# Editing a minibinder against a Weissella minor DUF4176 protein

A tryptophan stood out at the binding site of this target, a DUF4176 domain-containing protein from Weissella minor. Its large ring sat on a helix near a strand with backbone groups available for pairing. A 94-residue minibinder met this site mainly through its first strand and third helix.

Target sequence: MELASFNEMKGTIMELEYLPLGSVVKLKGGDAELMIIGRLPIMSNEEQSEALVYDYMACLDPVGVNVEEAYYFNQDDINEVVFEGYASKQEVEFQNKLAQWLVENDGKFQKGRVD

Starting binder sequence: PRKSLRVIVALKQDGLTLFSVRVGDESVSFISPSDLTPENIERFREFVREHFGEEAAETFIEKLKEVKNASPEEIYDLLLELMRLILDEFRKQQ

Predicted structure:
Amino acid sequence: MELASFNEMKGTIMELEYLPLGSVVKLKGGDAELMIIGRLPIMSNEEQSEALVYDYMACLDPVGVNVEEAYYFNQDDINEVVFEGYASKQEVEFQNKLAQWLVENDGKFQKGRVD
Amino acid sequence: PRKSLRVIVALKQDGLTLFSVRVGDESVSFISPSDLTPENIERFREFVREHFGEEAAETFIEKLKEVKNASPEEIYDLLLELMRLILDEFRKQQ
């Protein structure tokens, strides 16, 4: 399958599959505002047979990065995008590498779920 | 004596990758190869020795040194390999 959304040109900025860092969202079932600080986190613990991948890692806005209090969720869990973060040229390049990584690692990770 | 394990690899970007290992209430983490000073490598070694034993510590430190010497595009995959080694050892010791 050809994924034109990563390479679609809108002037100088391509359309991105993931929200940029610094985007603020609200999840379904909650009112907390969460700032996205990472994409495609991989998590493993003793209870899962396979490592889990999530679309996003986030922290409470405005608390900031705290690994012990981070939130992990997927696109389907987002109820509202409060603010869309800055997409630099480096961000576009990063998401292209992420897409390549996903193709190379298809089927190696189970998608995590937020319940 | 039930200890939990959580291993996280995130922030895949050239030169910046979060790696965190938590066993029970204790953790060790770093966010860049520059954090892998001799002092911090020793802290990681003592953490692993305490929770997994001397043999596992030697193995994990060898992999961590590979991360320290890796090019930016290799770091993420090497950290995923270390994550798998840690998980396998934890499960073996259960």

All structures and effects on binding were computed, not measured. Each mutant was built on, and compared with, the best design so far, called the reference.

## D14L/R91Q

D14L/R91Q likely bound about as well as the starting design, which remained the reference. The binder's loop residue 14 lost its salt bridge to target Lys97, and helix residue 91 lost its hydrogen bond to the target's Gln48 backbone. New packing of binder Leu87 on target Ser44 may have compensated.

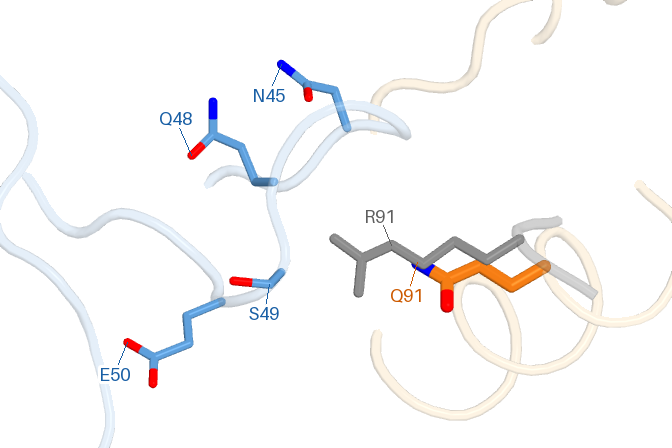
R91Q near target Gln48 and Ser49, with the old side chain gray, the new one orange and target residues blue. These views use one predicted model apiece and draw its polar contacts as dashes; the text goes by what most predictions agree on, which may be fewer bonds.

## L5D/A10G/R22A/L87P

With L5D/A10G/R22A/L87P, predicted binding fell sharply, and no reliable complex emerged. Binder Ala10 had rested on target Pro41, and Arg22 had paired with target Glu68. Trimming both, placing an acid near target Glu46 and putting proline in a helix were all plausible causes.

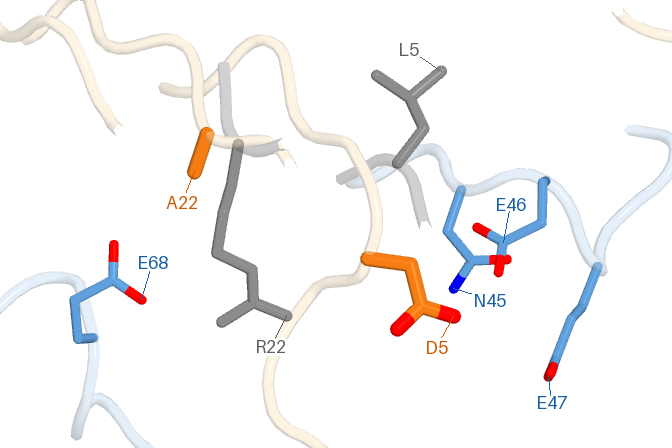
L5D and R22A, overlaid on the reference pose, near target Glu46 and Glu68.

## I8F/D77N

In the I8F/D77N mutant, predicted recognition of the target was poorer. Binder Ile8 had only grazed the target around Met43 and Tyr72, while Asp77 had hydrogen-bonded to target Trp101. A bulkier ring or a weaker acceptor could have been responsible, but the pose was too uncertain to tell.

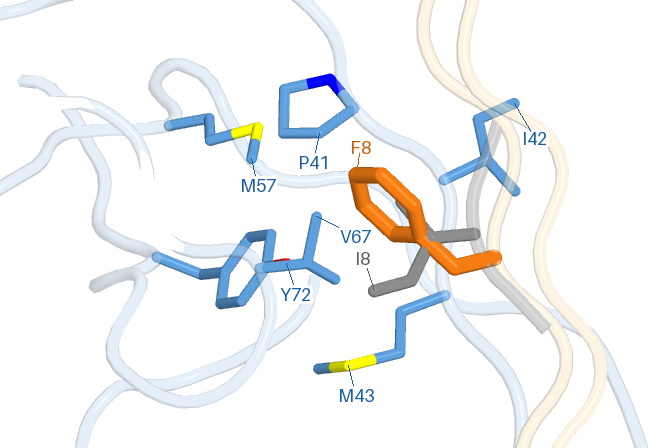
I8F beside target Met43, Met57, Val67 and Tyr72.

## V7I/L11A/E73D/R91K

V7I/L11A/E73D/R91K was a large predicted gain for binding and became the reference. In the binder's first strand, Leu11 had hardly reached target Gly38, whereas Ala11 paired backbones with target Arg39 and packed on Phe94. The smaller side chain perhaps let the strands close together.

On the binder's third helix, Asp73 formed a salt bridge to target Lys97, where glutamate had made no steady contact. Ile7 and Lys91 kept their predecessors' hydrogen bonds to the target's Ser44 and Gln48 backbones. No edit was tested alone, so the credit was shared.

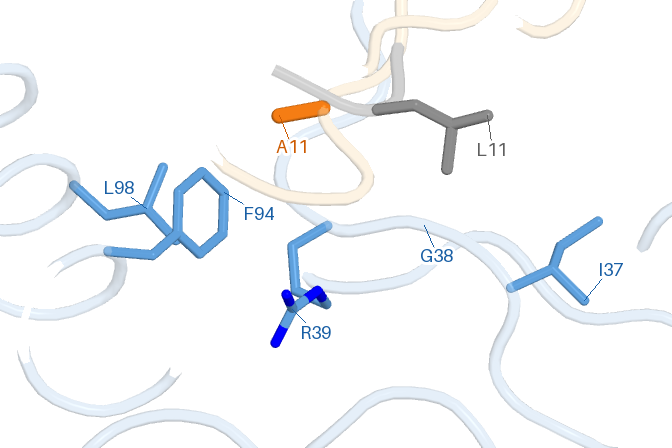
L11A near target Gly38, Arg39 and Phe94.

## K12I/Q13K

K12I/Q13K was predicted to enhance affinity and was carried forward. Binder residue 12 kept its backbone hydrogen bond to target Arg39, and residue 13 still only brushed the target. The contacts did not explain the gain, though isoleucine generally suits a strand.

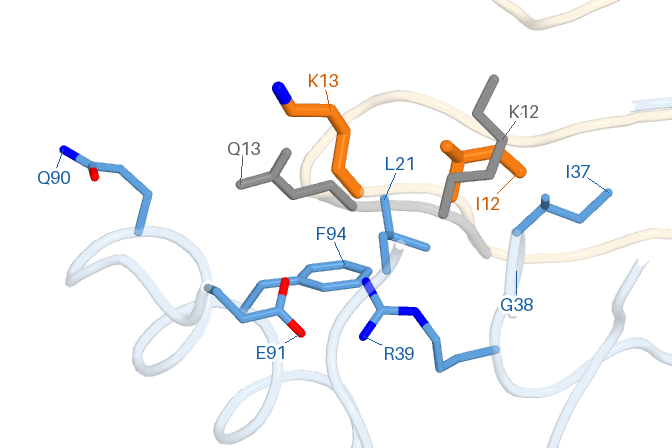
K12I and Q13K near target Arg39, Glu91 and Phe94.

## L80F

The L80F mutant was dropped, with much weaker predicted binding. In the binder's third helix, Leu80 had packed on target Ile42 and Trp101. Phenylalanine kept both and reached Lys108 and Phe109, but binder Asp14 stopped packing on target Lys97. Despite its extra contacts, the ring was probably too bulky.

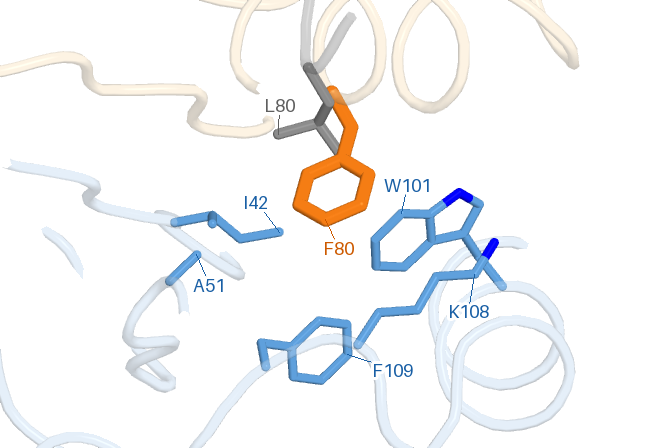
L80F among target Ile42, Trp101, Lys108 and Phe109.

## L5F/I7N/I8M/K13S

L5F/I7N/I8M/K13S likely bound far worse than the reference and gave no trustworthy pose. All four edits lay in the binder's first strand, where Ile7 had paired with target Ser44 and Ile8 had packed on Met43 and Tyr72. Losing two strand-favoring isoleucines may have undermined the pairing.

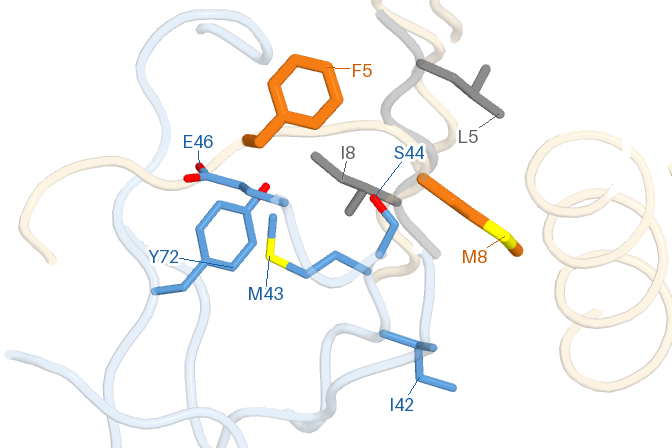
I8M and L5F near target Met43, Glu46 and Tyr72.

## I8W/A11D/D14N/D77P

Predicted binding dropped steeply with I8W/A11D/D14N/D77P, and the binder could not be placed with confidence. The edits enlarged residue 8, put a charge where Ala11 had met target Phe94, and removed the acids that engaged target Lys97 and Trp101. Proline could also have distorted the helix.

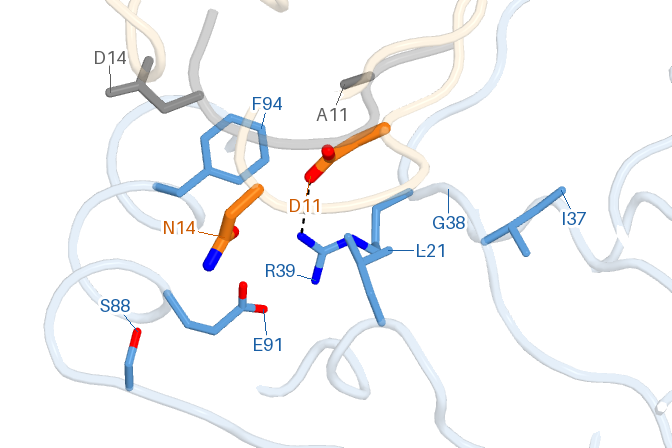
A11D and D14N near target Arg39, Glu91 and Phe94.

## L80I

In the L80I mutant, modelled recognition was intact, and the reference stood. Isoleucine kept the packing on target Trp101 and traded Ile42 for Phe109. This hydrophobic patch apparently accepted a different shape of the same size.

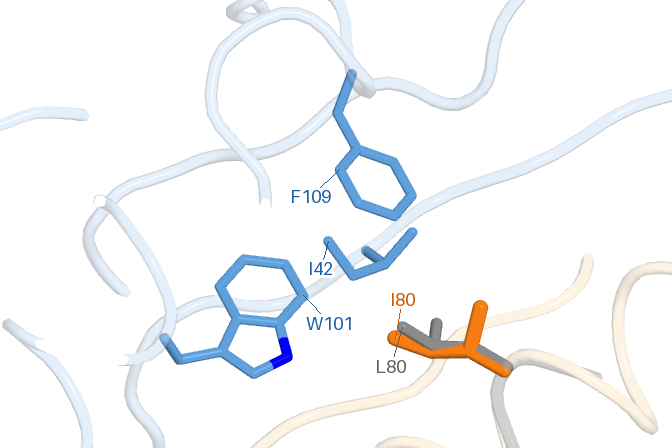
L80I beside target Ile42, Trp101 and Phe109.

## I7Y/S20E

I7Y/S20E was a predicted loss for binding. Binder Tyr7 still paired with target Ser44, and Glu20, in the second strand, only skimmed target Val67, as serine had. Elsewhere, binder Arg6 lost its salt bridge to target Glu68 and Ala11 left target Phe94, suggesting that the first strand had shifted.

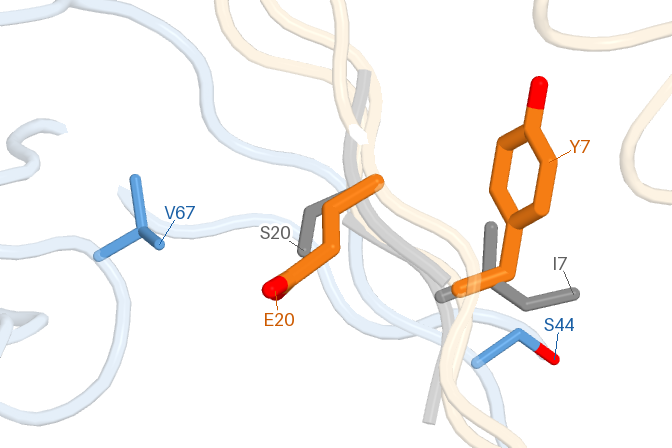
I7Y and S20E with target Ser44 and Val67.

## I8V/F90Y

I8V/F90Y was predicted to be affinity-neutral and was not kept. Both conservative edits preserved their packing, binder Val8 on target Met43 and Tyr72, and Tyr90 on target Glu46. Binder Lys91 lost its hydrogen bond to target Gln48 at no evident cost.

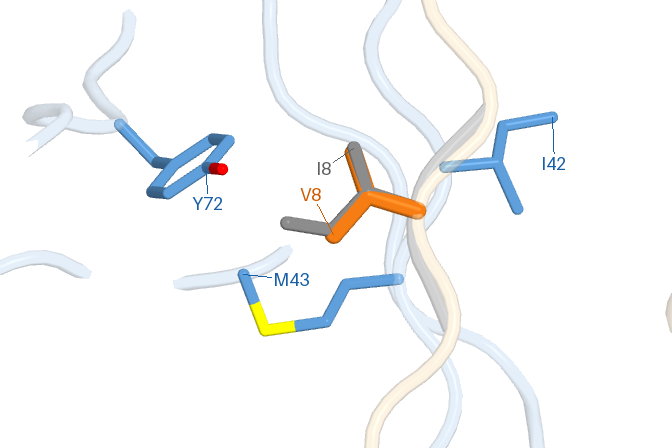
I8V beside target Ile42, Met43 and Tyr72.

## V48M

The V48M mutant brought no predicted gain or loss. Residue 48, in the binder's first helix, made no steady target contact in either form. Binder Lys13 newly packed on target Leu21, but the reference stayed.

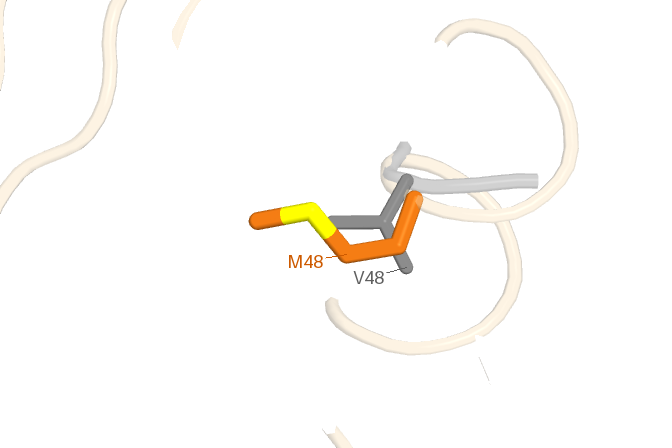
V48M, with no target residue close enough to be drawn.

## D14A/D73E/L87Y/F90K

D14A/D73E/L87Y/F90K likely bound much worse than the reference, and its pose was unreliable. It altered both binder aspartates that had paired with target Lys97. It also enlarged residue 87 near target Ser44 and replaced the ring that had rested on target Glu46. Their separate effects were unknown.

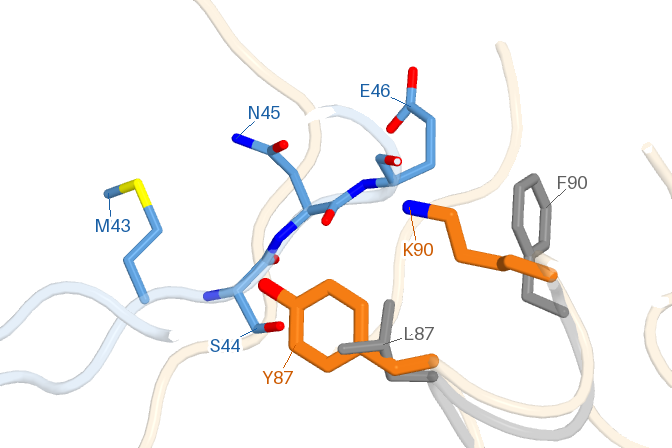
L87Y and F90K, overlaid on the reference pose, near target Ser44, Asn45 and Glu46.

## I8L

With I8L, predicted binding stayed put, as did the reference. Leucine kept target Tyr72 and exchanged Met43 for Met57. As with I7Y/S20E, binder Arg6 lost its salt bridge and Ala11 its packing, so those losses alone probably did not explain that mutant's decline.

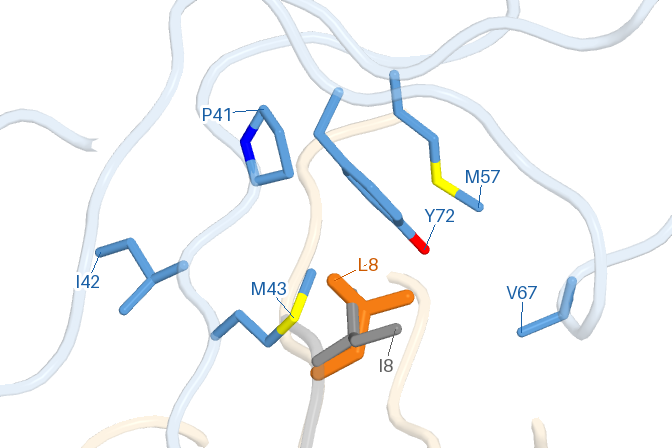
I8L among target Met43, Met57 and Tyr72.

## L80A

In the L80A mutant, predicted recognition was far poorer. Alanine lost target Trp101 and scarcely reached Ile42, probably leaving a cavity. New contacts from binder Leu5, Met83 and Leu87 did not make up for it. With phenylalanine disfavored and isoleucine tolerated, position 80 appeared to need a medium-sized side chain.

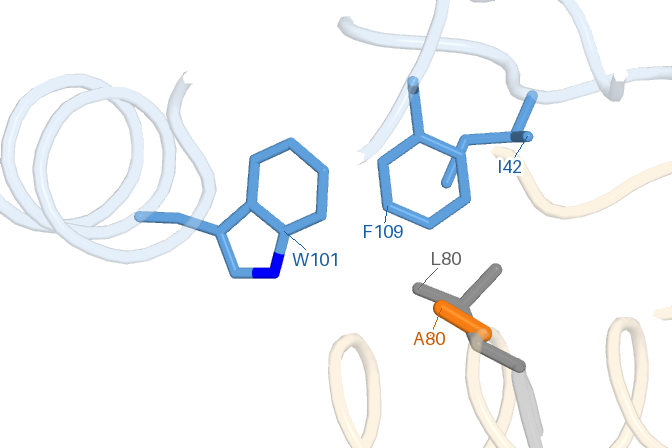
L80A with target Ile42, Trp101 and Phe109.

## D14F

D14F was a loss for predicted binding. The ring packed on target Phe94 and Lys97, as aspartate had, but could not form the salt bridge. Leucine had been tolerated here in the earlier D14L/R91Q mutant, so ring size or the changed background may have mattered alongside charge.

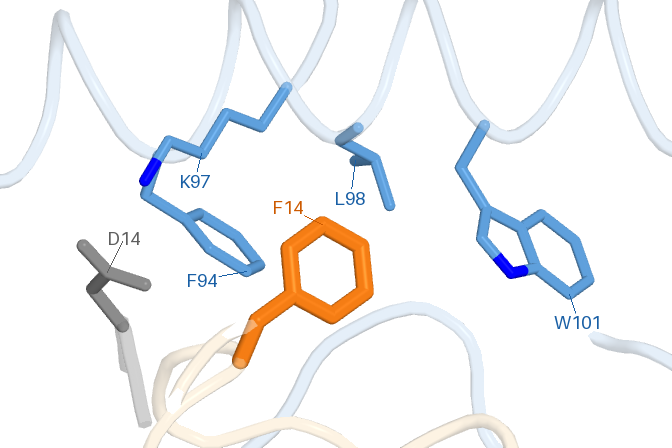
D14F near target Phe94, Lys97 and Trp101.

## R6L/V23I

R6L/V23I was affinity-neutral in the model and was set aside. Binder Leu6 kept the packing on target Met43 without arginine's salt bridge to Glu68, again suggesting that this bridge was dispensable. Residue 23, in the second strand, had no steady target contact before or after.

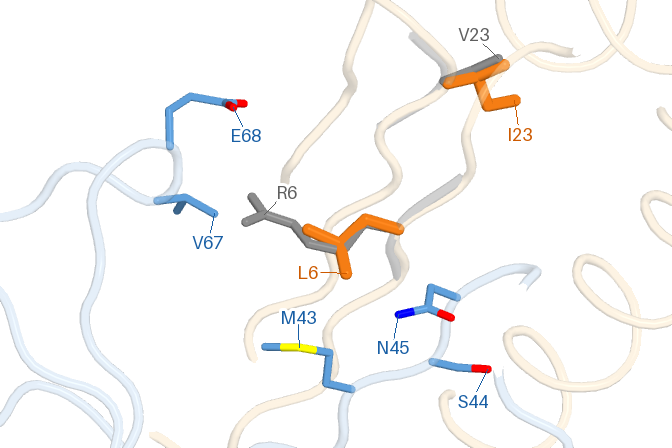
R6L and V23I with target Met43, Val67 and Glu68.

## L5Y

The L5Y mutant was a keeper, with stronger predicted binding. Binder Leu5 had offered a backbone hydrogen bond to target Glu46. Tyrosine retained it, packed on Ser44, Asn45 and Glu46, and hydrogen-bonded to Ser44 and the Asn45 backbone. A ring bearing a hydroxyl seemed to suit this polar stretch, outweighing contacts lost by binder Phe90 and Lys91.

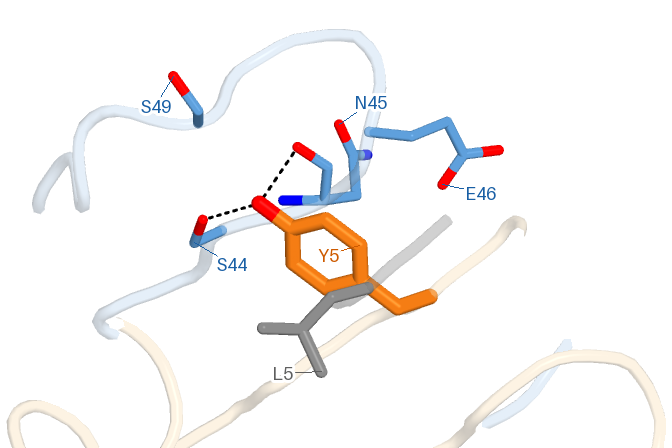
L5Y beside target Ser44, Asn45 and Glu46.

## What the predictions favored

The best design combined V7I/L11A/E73D/R91K, K12I/Q13K and L5Y. It had a confidently modelled interface and was predicted to bind far better than the starting design.

Final binder sequence: PRKSYRIIVAAIKDGLTLFSVRVGDESVSFISPSDLTPENIERFREFVREHFGEEAAETFIEKLKEVKNASPDEIYDLLLELMRLILDEFKKQQ

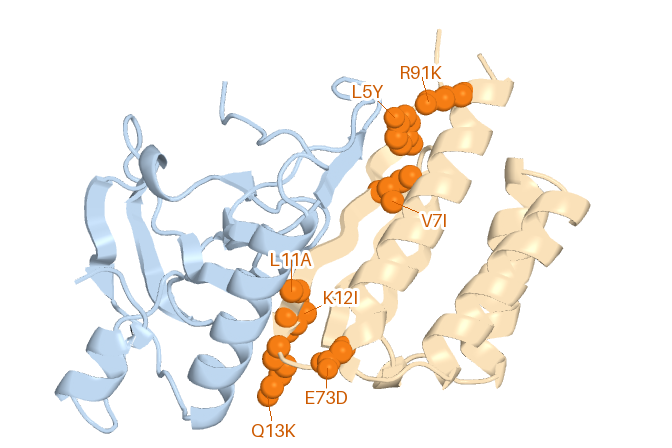
The final complex, with the target pale blue, the binder pale orange and side chains that differ from the start as orange spheres.

The predictions favored a binder strand whose residues 7, 9 and 11 paired with target Ser44, Ile42 and Arg39. Along it, they favored tyrosine at 5 and an aliphatic side chain at 8. Alanine at 11 and isoleucine at 7 and 12 belonged to improved designs, though none was tested alone.

Around target Trp101, the models favored leucine or isoleucine at binder position 80, with Tyr76 packing alongside and Asp77 accepting a hydrogen bond. Binder Met83 covered target Ile42 to Ser44, and aspartates at 14 and 73 paired with target Lys97. The binder's Arg6 salt bridge and Lys91 hydrogen bond appeared optional.

The clearest things to avoid were phenylalanine or alanine at 80 and phenylalanine at 14. Aromatics at 7 or 8 and prolines in the third helix were also suspect, but appeared only alongside other edits.